# Side-chain swaps in a minibinder against glutaredoxin

The target is a glutaredoxin from Bacillaceae: MEVIVFSAKSCGFCHQQSEFLKRNGVEFIEKDVMADKTVFQEFQSLGGTGTPFTIVKRDGAIASKITGFNKDKLVQDLGIEELNG

The starting minibinder is: SDDEIIKVFVNLLKFVIKFLIQMGEDLENGTVTLQEAEEAIEQADSMVEEMMPEAEKAMKRKGKLKVLKKAKKRIKLIKKLKKLLLKLIKKLQ

Here is the predicted structure of the unmutated complex.
Amino acid sequence: MEVIVFSAKSCGFCHQQSEFLKRNGVEFIEKDVMADKTVFQEFQSLGGTGTPFTIVKRDGAIASKITGFNKDKLVQDLGIEELNG
Amino acid sequence: SDDEIIKVFVNLLKFVIKFLIQMGEDLENGTVTLQEAEEAIEQADSMVEEMMPEAEKAMKRKGKLKVLKKAKKRIKLIKKLKKLLLKLIKKLQ
Repeated sequence: MEVIVFSAKSCGFCHQQSEFLKRNGVEFIEKDVMADKTVFQEFQSLGGTGTPFTIVKRDGAIASKITGFNKDKLVQDLGIEELNG
Repeated sequence: SDDEIIKVFVNLLKFVIKFLIQMGEDLENGTVTLQEAEEAIEQADSMVEEMMPEAEKAMKRKGKLKVLKKAKKRIKLIKKLKKLLLKLIKKLQ
């Protein structure tokens, strides 16, 4: 499983999502959409409209695209189990 | 292609506007630092300036003058948002 997060500096929800993923032991690659126009173009080609935007790949194929910090969808699509529910 | 150049630029303008509006809320809520907000504003402005000349030429070549007019209105809004955010950052220092 590979997790790619498109993010930006000064993005509060990006910070919250990053902390959530780290706390749950999820490894991810972070790409700054404002640092390079090539990264922005990739983000757009995948359907990105806002940050954070998370791509989940399984066996080299895109299994999920998650717009925004959507905790419920992250839990579901990444198989995260939280203590105390 | 000219159509792809125009599409990417228009989407960039829409993204930057939403991004700067959200940054105002994040600054007021204290969920972002003043330094990273200032850096992000300059990054966004720089990317718009970098991509605008080629996009404007593509719009003129395709005869998309209504799209160009709307893009210029969006650029003006981005400049206003930048100015307001920089004032907010200075006030919060």

Every binding outcome here is calculated from a predicted structure, and nothing has been measured.

1. The first candidate, M23H+E36S, is disfavored by the calculation relative to the starting design, which remains the parent. Binder E36 lies against target S10 and H15, hydrogen bonding to the S10 backbone and to H15, whereas the shorter serine only grazes S10. The new histidine at 23 finds its own hydrogen bond to target S10, but apparently this does not make up for the glutamate.

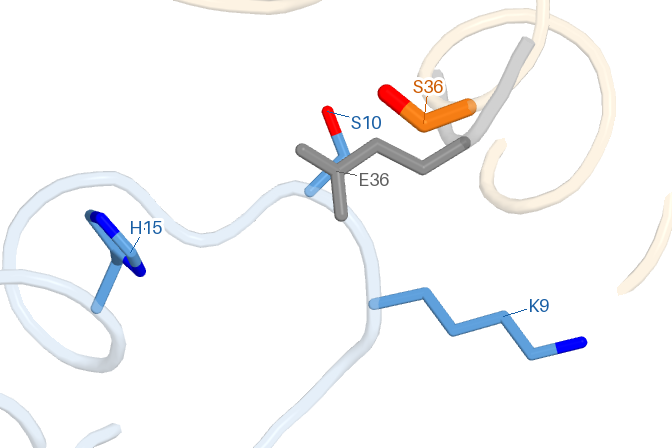
E36S beside target K9, S10 and H15, with the old side chain in gray, the new one in orange and target residues in blue. Each close-up shows one of several predicted models, with close polar atoms joined by dashes; the text goes by what most predictions agree on, which may be fewer bonds.

2. With A40K+M47E, predicted affinity decreases sharply. In the parent, A40 rests on target K9, and M47 spreads across target M34, D36, K37 and F40. The candidate cannot be placed reliably on the target, so any explanation rests on those old contacts. A lysine at 40 would face a like charge, and a glutamate at 47 would bring a carboxylate onto a partly hydrophobic surface.

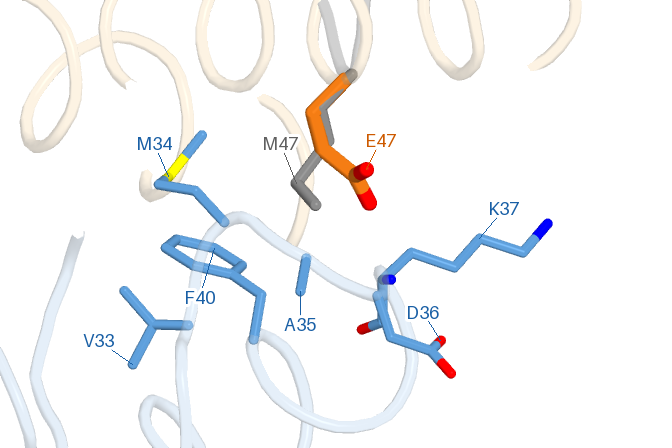
M47E laid onto the parent's pose, near target M34, D36, K37 and F40.

3. M23Y+E50I is predicted to be strongly deleterious. The tyrosine makes fuller contact with target S10 than the methionine does, but the isoleucine gives up the salt bridge to target K37 and finds no lasting partner. Elsewhere, binder E36 loses its hydrogen bonds and binder F15 leaves target G50. A new salt bridge from binder E39 to target K9 seems too little to offset such widespread disturbance.

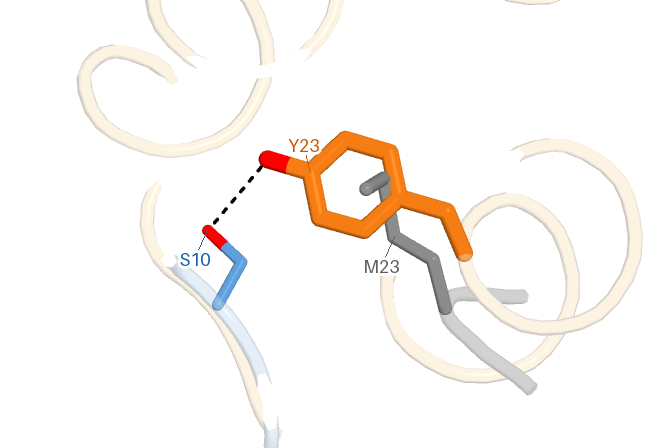
M23Y next to target S10.

4. The pair L12E+Q43Y is computed to be highly unfavorable. The parent sets L12, on its first helix, against target F40, and Q43, on its second, against target M34. No trustworthy binding geometry emerges for the candidate. Burying a charge against the phenylalanine ring is a plausible cost, as is crowding by the tyrosine, and the two cannot be separated here.

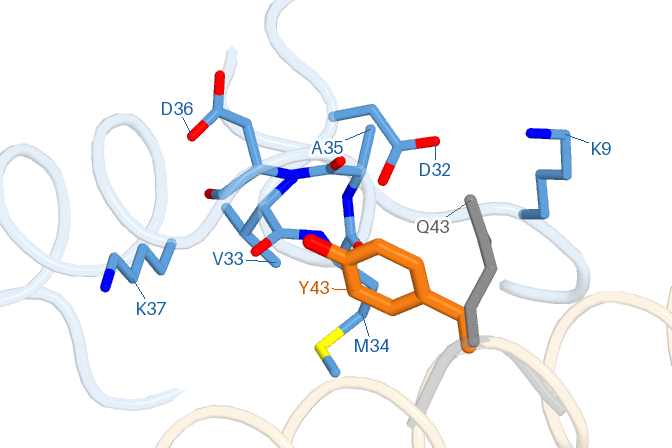
Q43Y superimposed on the parent's pose, with target K9, D32, M34 and their neighbors.

5. For E36K+E39F, the calculation points to a much weaker binder. The phenylalanine at 39 settles against target K9, which the glutamate only brushes. At binder position 36, however, lysine loses the hydrogen bonds to target S10 and H15. Removing two acids and adding a base near target K9 probably also worsens the local electrostatics.

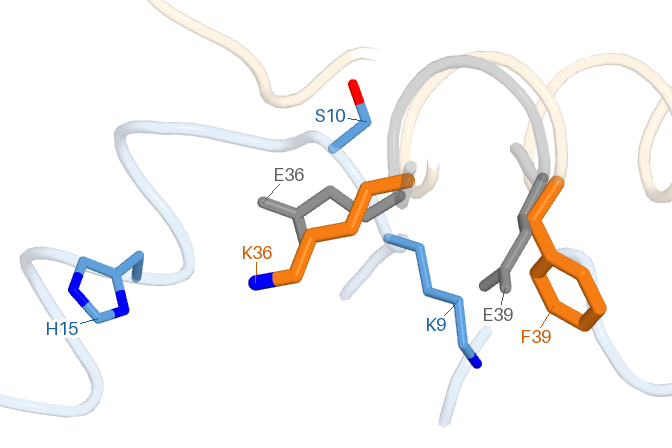
E36K and E39F facing target K9, S10 and H15.

6. With T31K+A40D, predicted affinity increases, and this candidate becomes the parent. Where alanine simply touches target K9, the aspartate hydrogen bonds to the backbone of target K9 and S10 and to the S10 side chain, and forms a salt bridge with K9. Loop amides and a hydroxyl are natural partners for a carboxylate, which may outweigh the like charge of nearby target D32. Binder K31 adds a backbone hydrogen bond to target H15, so neither swap can take sole credit.

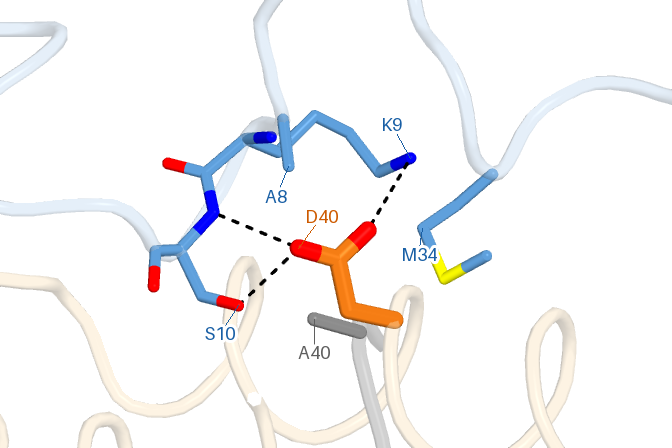
A40D among target A8, K9, S10 and M34.

7. D26N+E36D is predicted to be neutral and is not carried forward. The asparagine loses the hydrogen bond that binder D26 makes to the backbone of target G12. The shorter acid at 36 stays against target K9 and S10 but no longer bonds to target H15, and binder K31 and V32 also let go of that histidine. These contacts with G12 and H15 therefore look dispensable.

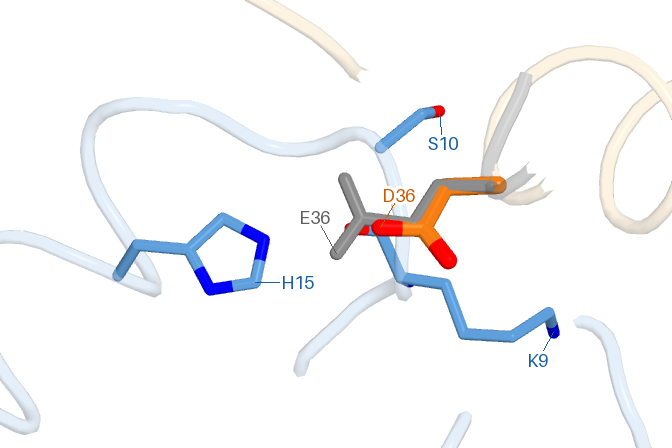
E36D alongside target K9, S10 and H15.

8. Predicted affinity is essentially unchanged by N11T+M47L, so the parent stands. Threonine keeps the contact with target Q44 and adds target F40. Leucine holds on to target D36 and K37 but not M34 or F40, and binder E50 loses its salt bridge. With binder A44 now touching target M34, neighboring side chains may be covering the surface that the methionine vacates.

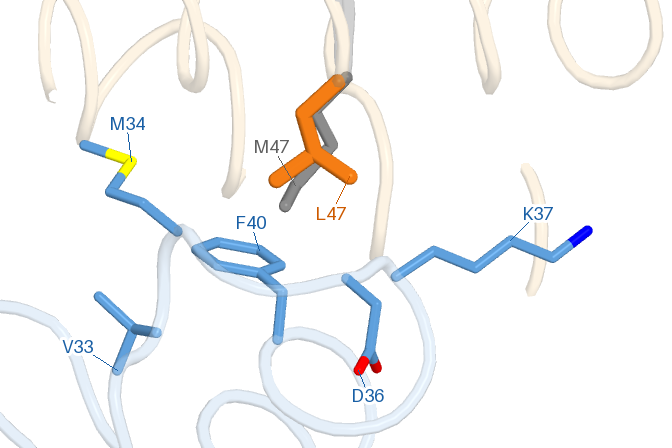
M47L near target V33, M34, D36, K37 and F40.

9. K18L+D40E is strongly disfavored by the calculation. Binder K18 donates a hydrogen bond to the backbone of target T49, which leucine cannot do, and the position drops out of steady contact. Glutamate at 40 still bonds to the backbone of target K9 and S10, but loses the K9 salt bridge and the bond to the S10 side chain while staying close to target D32. The longer acid may fit this loop poorly, although either swap could dominate the loss.

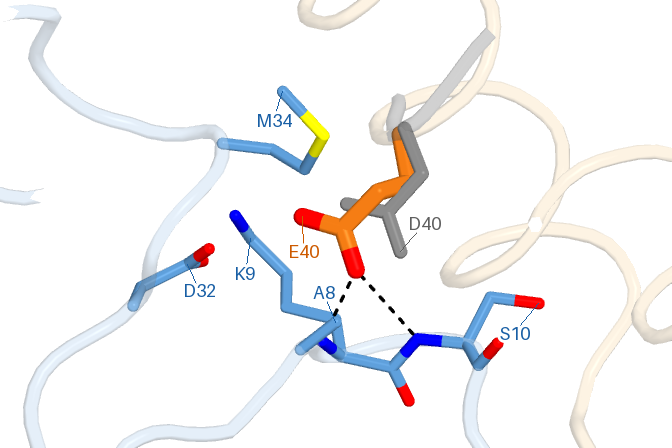
D40E with target A8, K9, S10, D32 and M34.

10. The candidate carrying L12I+E36Q is expected to be a far weaker binder. The swapped residues' own contacts do not explain this: isoleucine still meets target F40, and glutamine retains target K9, S10 and H15. The losses appear along the binder's first helix, where F15 leaves target G50 and T51, and K18 releases target T49. Perhaps the β-branched isoleucine alters how that helix sits.

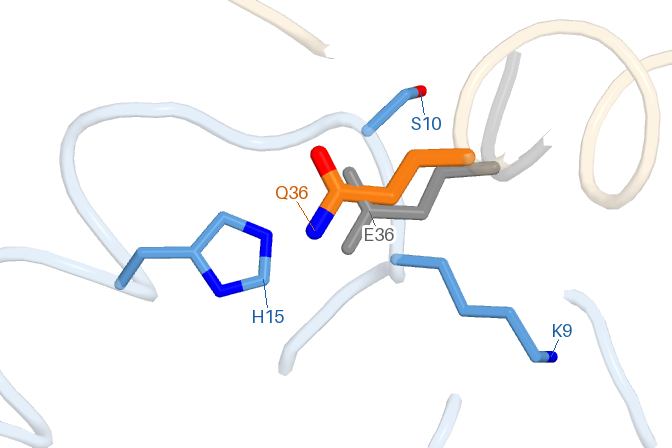
E36Q beside target K9, S10 and H15.

11. N11A+Q43K is favored by the calculation, and both swaps join T31K+A40D in the parent. Lysine at 43 stays against target M34 and trades the glutamine's hydrogen bond to target K9 for a salt bridge with target D32. This could also ease repulsion between that aspartate and binder D40. Alanine at 11 keeps target Q44 and gains target F40, so it may contribute too. The gain comes despite lost contacts from binder K31 and V32 to target H15, and from binder E39 to target K9.

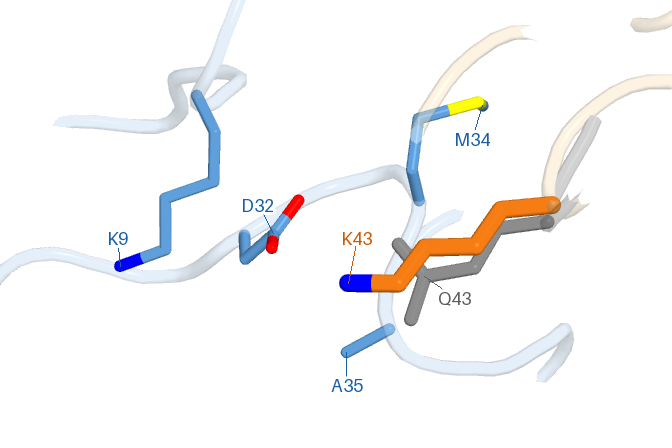
Q43K near target K9, D32, M34 and A35.

12. Against this new parent, L12K+D40G is computed to be unfavorable. Glycine gives up the hydrogen bonds that binder D40 makes to target K9 and S10, leaving only glancing contact. Lysine at 12 still lies on target F40, presumably through its aliphatic stem, but brings a charge close to the ring. Binder K18 also loses its bond to target T49, so the cost may be spread over both helices.

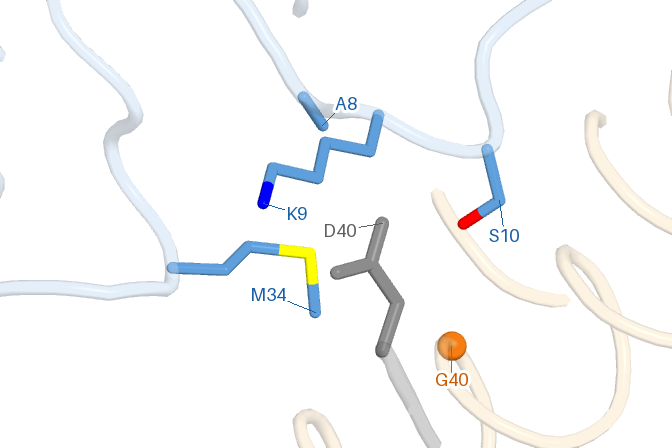
D40G opposite target A8, K9, S10 and M34.

13. Predicted affinity decreases with E50K+M51Y. Both parent residues lean on target K37, and E50 also pairs with its charge. The tyrosine preserves the contact at 51, but lysine at 50 disengages, as one would expect of like charges. The lost salt bridge may not be the whole story, since candidate 8 tolerates its absence. Here binder M47 also leaves target K37, and binder F15 leaves target M34.

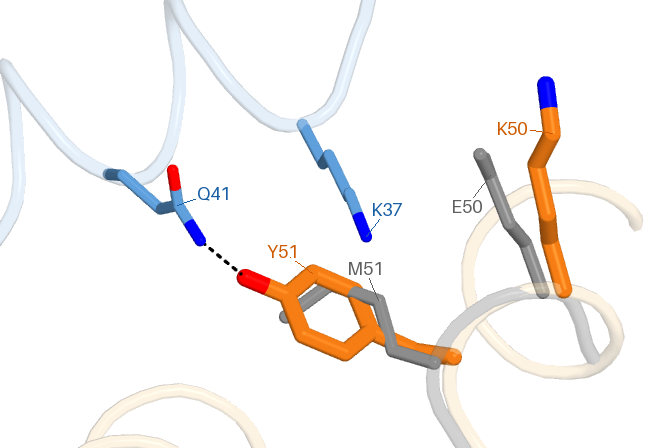
E50K and M51Y by target K37 and Q41.

14. D26F+A37Q is predicted to be deleterious. Phenylalanine replaces the hydrogen bond to the backbone of target G12 with packing against target F13, and glutamine makes more contact with target S10 than alanine does. Given candidate 7, the missing bond alone is an unlikely cause. The added bulk may instead displace neighbors, since binder V32 comes off target C11 and binder E36 off target K9.

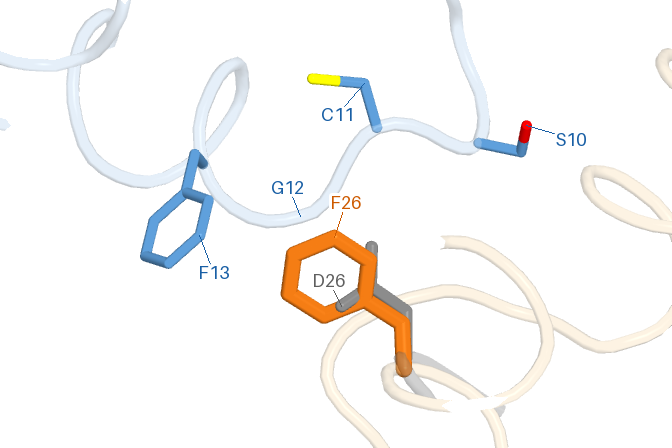
D26F along target S10, C11, G12 and F13.

15. The calculation heavily disfavors D40L+M47Y. Leucine touches target K9 but has no way to make the aspartate's hydrogen bonds to that loop. Tyrosine bonds to the backbone of target M34, A35 and D36, yet abandons target K37 and F40, both of which the methionine covers. Binder F15 and V32 lose contacts as well, suggesting that the new hydrogen bonds come with a poorer overall fit.

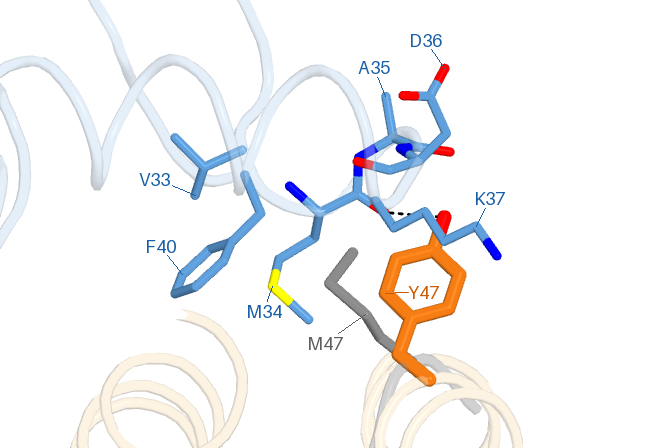
M47Y with target M34, A35, D36, K37 and F40.

16. V8Y+F15M brings a large decrease in predicted affinity. Binder F15 nestles among target V33, M34, F40, F43, G50 and T51, and methionine retains only F40 from that set. The tyrosine at 8 contacts target Q44 in place of F40. The likeliest reading is that a slim, flexible chain cannot fill the space occupied by the ring, though the tyrosine may add to the penalty.

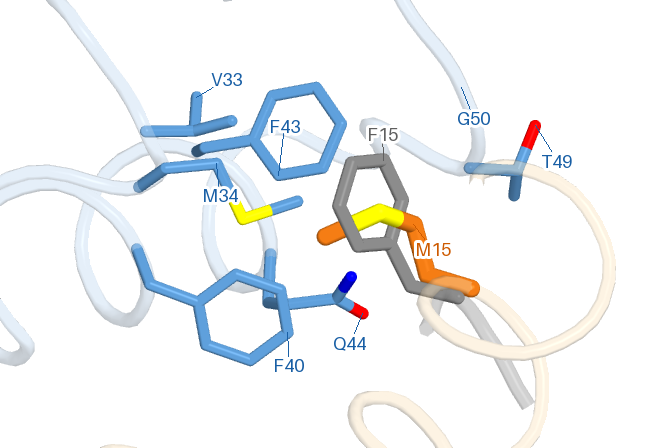
F15M amid target V33, M34, F40, F43 and G50.

17. F15L+E36L is computed to be very unfavorable. Leucine at 15 reaches target M34, F40 and F43 but falls short of V33, G50 and T51, which suggests that hydrophobicity without the ring's size and shape is insufficient. Leucine at 36 keeps the contacts with target K9 and S10, although it removes a negative charge beside that lysine. Binder V32 also slips off target C11.

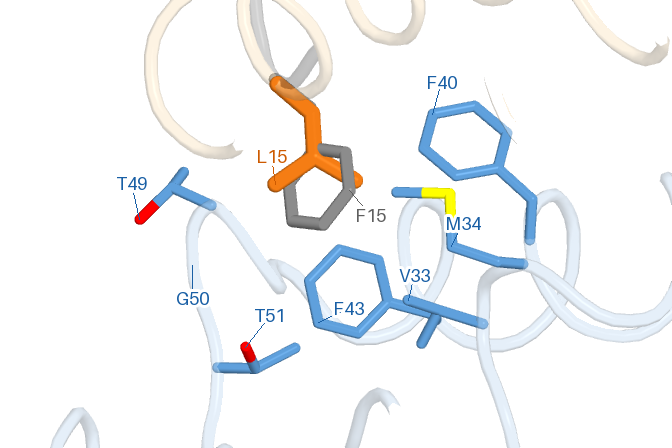
F15L surrounded by target V33, M34, F40, F43, G50 and T51.

18. With F15Q+V32I, a much weaker binder is expected. Isoleucine at 32 contacts target S10 and C11 just as valine does, so suspicion falls mainly on binder position 15. Glutamine there touches only target F40 and T49, and offers a polar amide to a largely nonpolar site. Nearby, binder A11 loses target Q44.

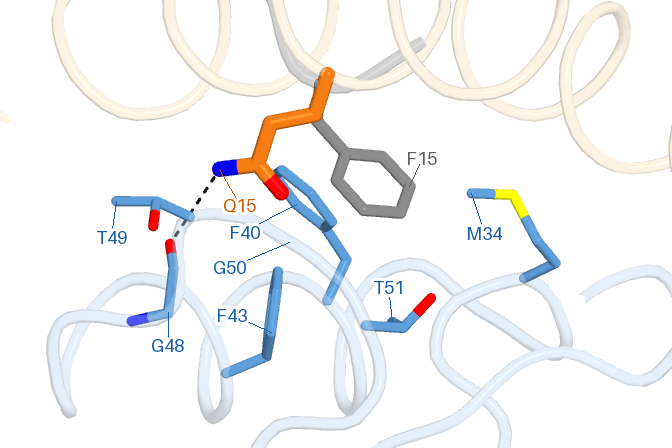
F15Q near target M34, F40, F43, T49, G50 and T51.

19. K31T+D40A, which restores two starting residues, is disfavored by the calculation, and the parent is retained. Either side chain at 31 only skims target G12 and H15. Alanine at 40 rests on target K9 without the aspartate's hydrogen bonds, and binder F19 and K43 both lose target M34, although binder E36 regains its bond to the target S10 backbone. The contacts point to D40 as the more useful of the pair, but the swaps are again tested together.

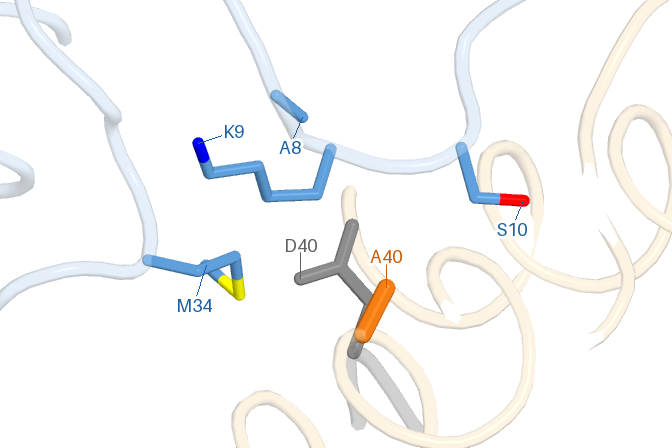
D40A beside target A8, K9, S10 and M34.

The best design is candidate 11, which carries N11A+T31K+A40D+Q43K. Its interface is modelled with confidence, and it is predicted to be a far stronger binder than the starting design.

Its sequence is: SDDEIIKVFVALLKFVIKFLIQMGEDLENGKVTLQEAEEDIEKADSMVEEMMPEAEKAMKRKGKLKVLKKAKKRIKLIKKLKKLLLKLIKKLQ

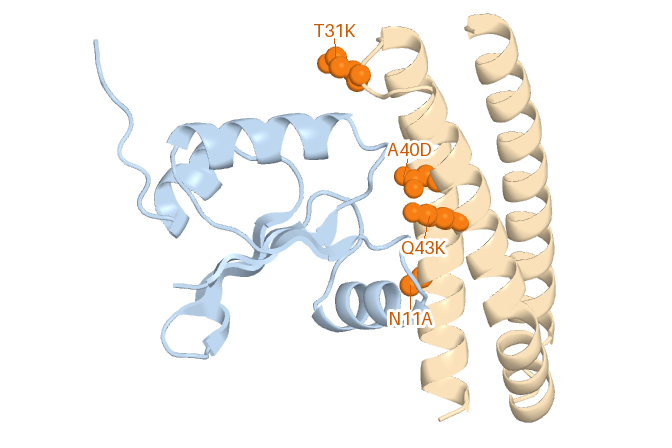
The final complex, with the target in pale blue, the binder in pale orange and side chains that differ from the start as orange spheres.

Against this target, the predictions favor a hydrophobic center flanked by well-placed polar groups. The center is a phenylalanine at binder position 15, seated among target V33, M34, F40, F43, G50 and T51. Candidates with methionine, leucine or glutamine there are all strongly disfavored. Binder V8, A11, L12 and M47 add nonpolar cover for target F40, and binder F19 lies on target A8 and M34. Leucine at 47 is tolerated together with threonine at 11.

Around that center, the calculation prefers aspartate at binder position 40 to hydrogen bond with the target's K9–S10 loop, and lysine at 43 to pair with target D32. It also favors keeping binder K18 for the backbone of target T49, an acid at 36 beside target K9, and glutamate at 50 near target K37. Hydrogen bonds to target G12 and H15 appear to matter less.

The predictions argue against charge or β-branching at binder position 12, glutamate or tyrosine at 47, lysines facing target K9 or K37, and any of the tested replacements for D40. Aromatic swaps at the rim bring no predicted gain in these candidates, even where they make new contacts. Because every candidate changes two positions, each of these single-residue preferences remains an inference.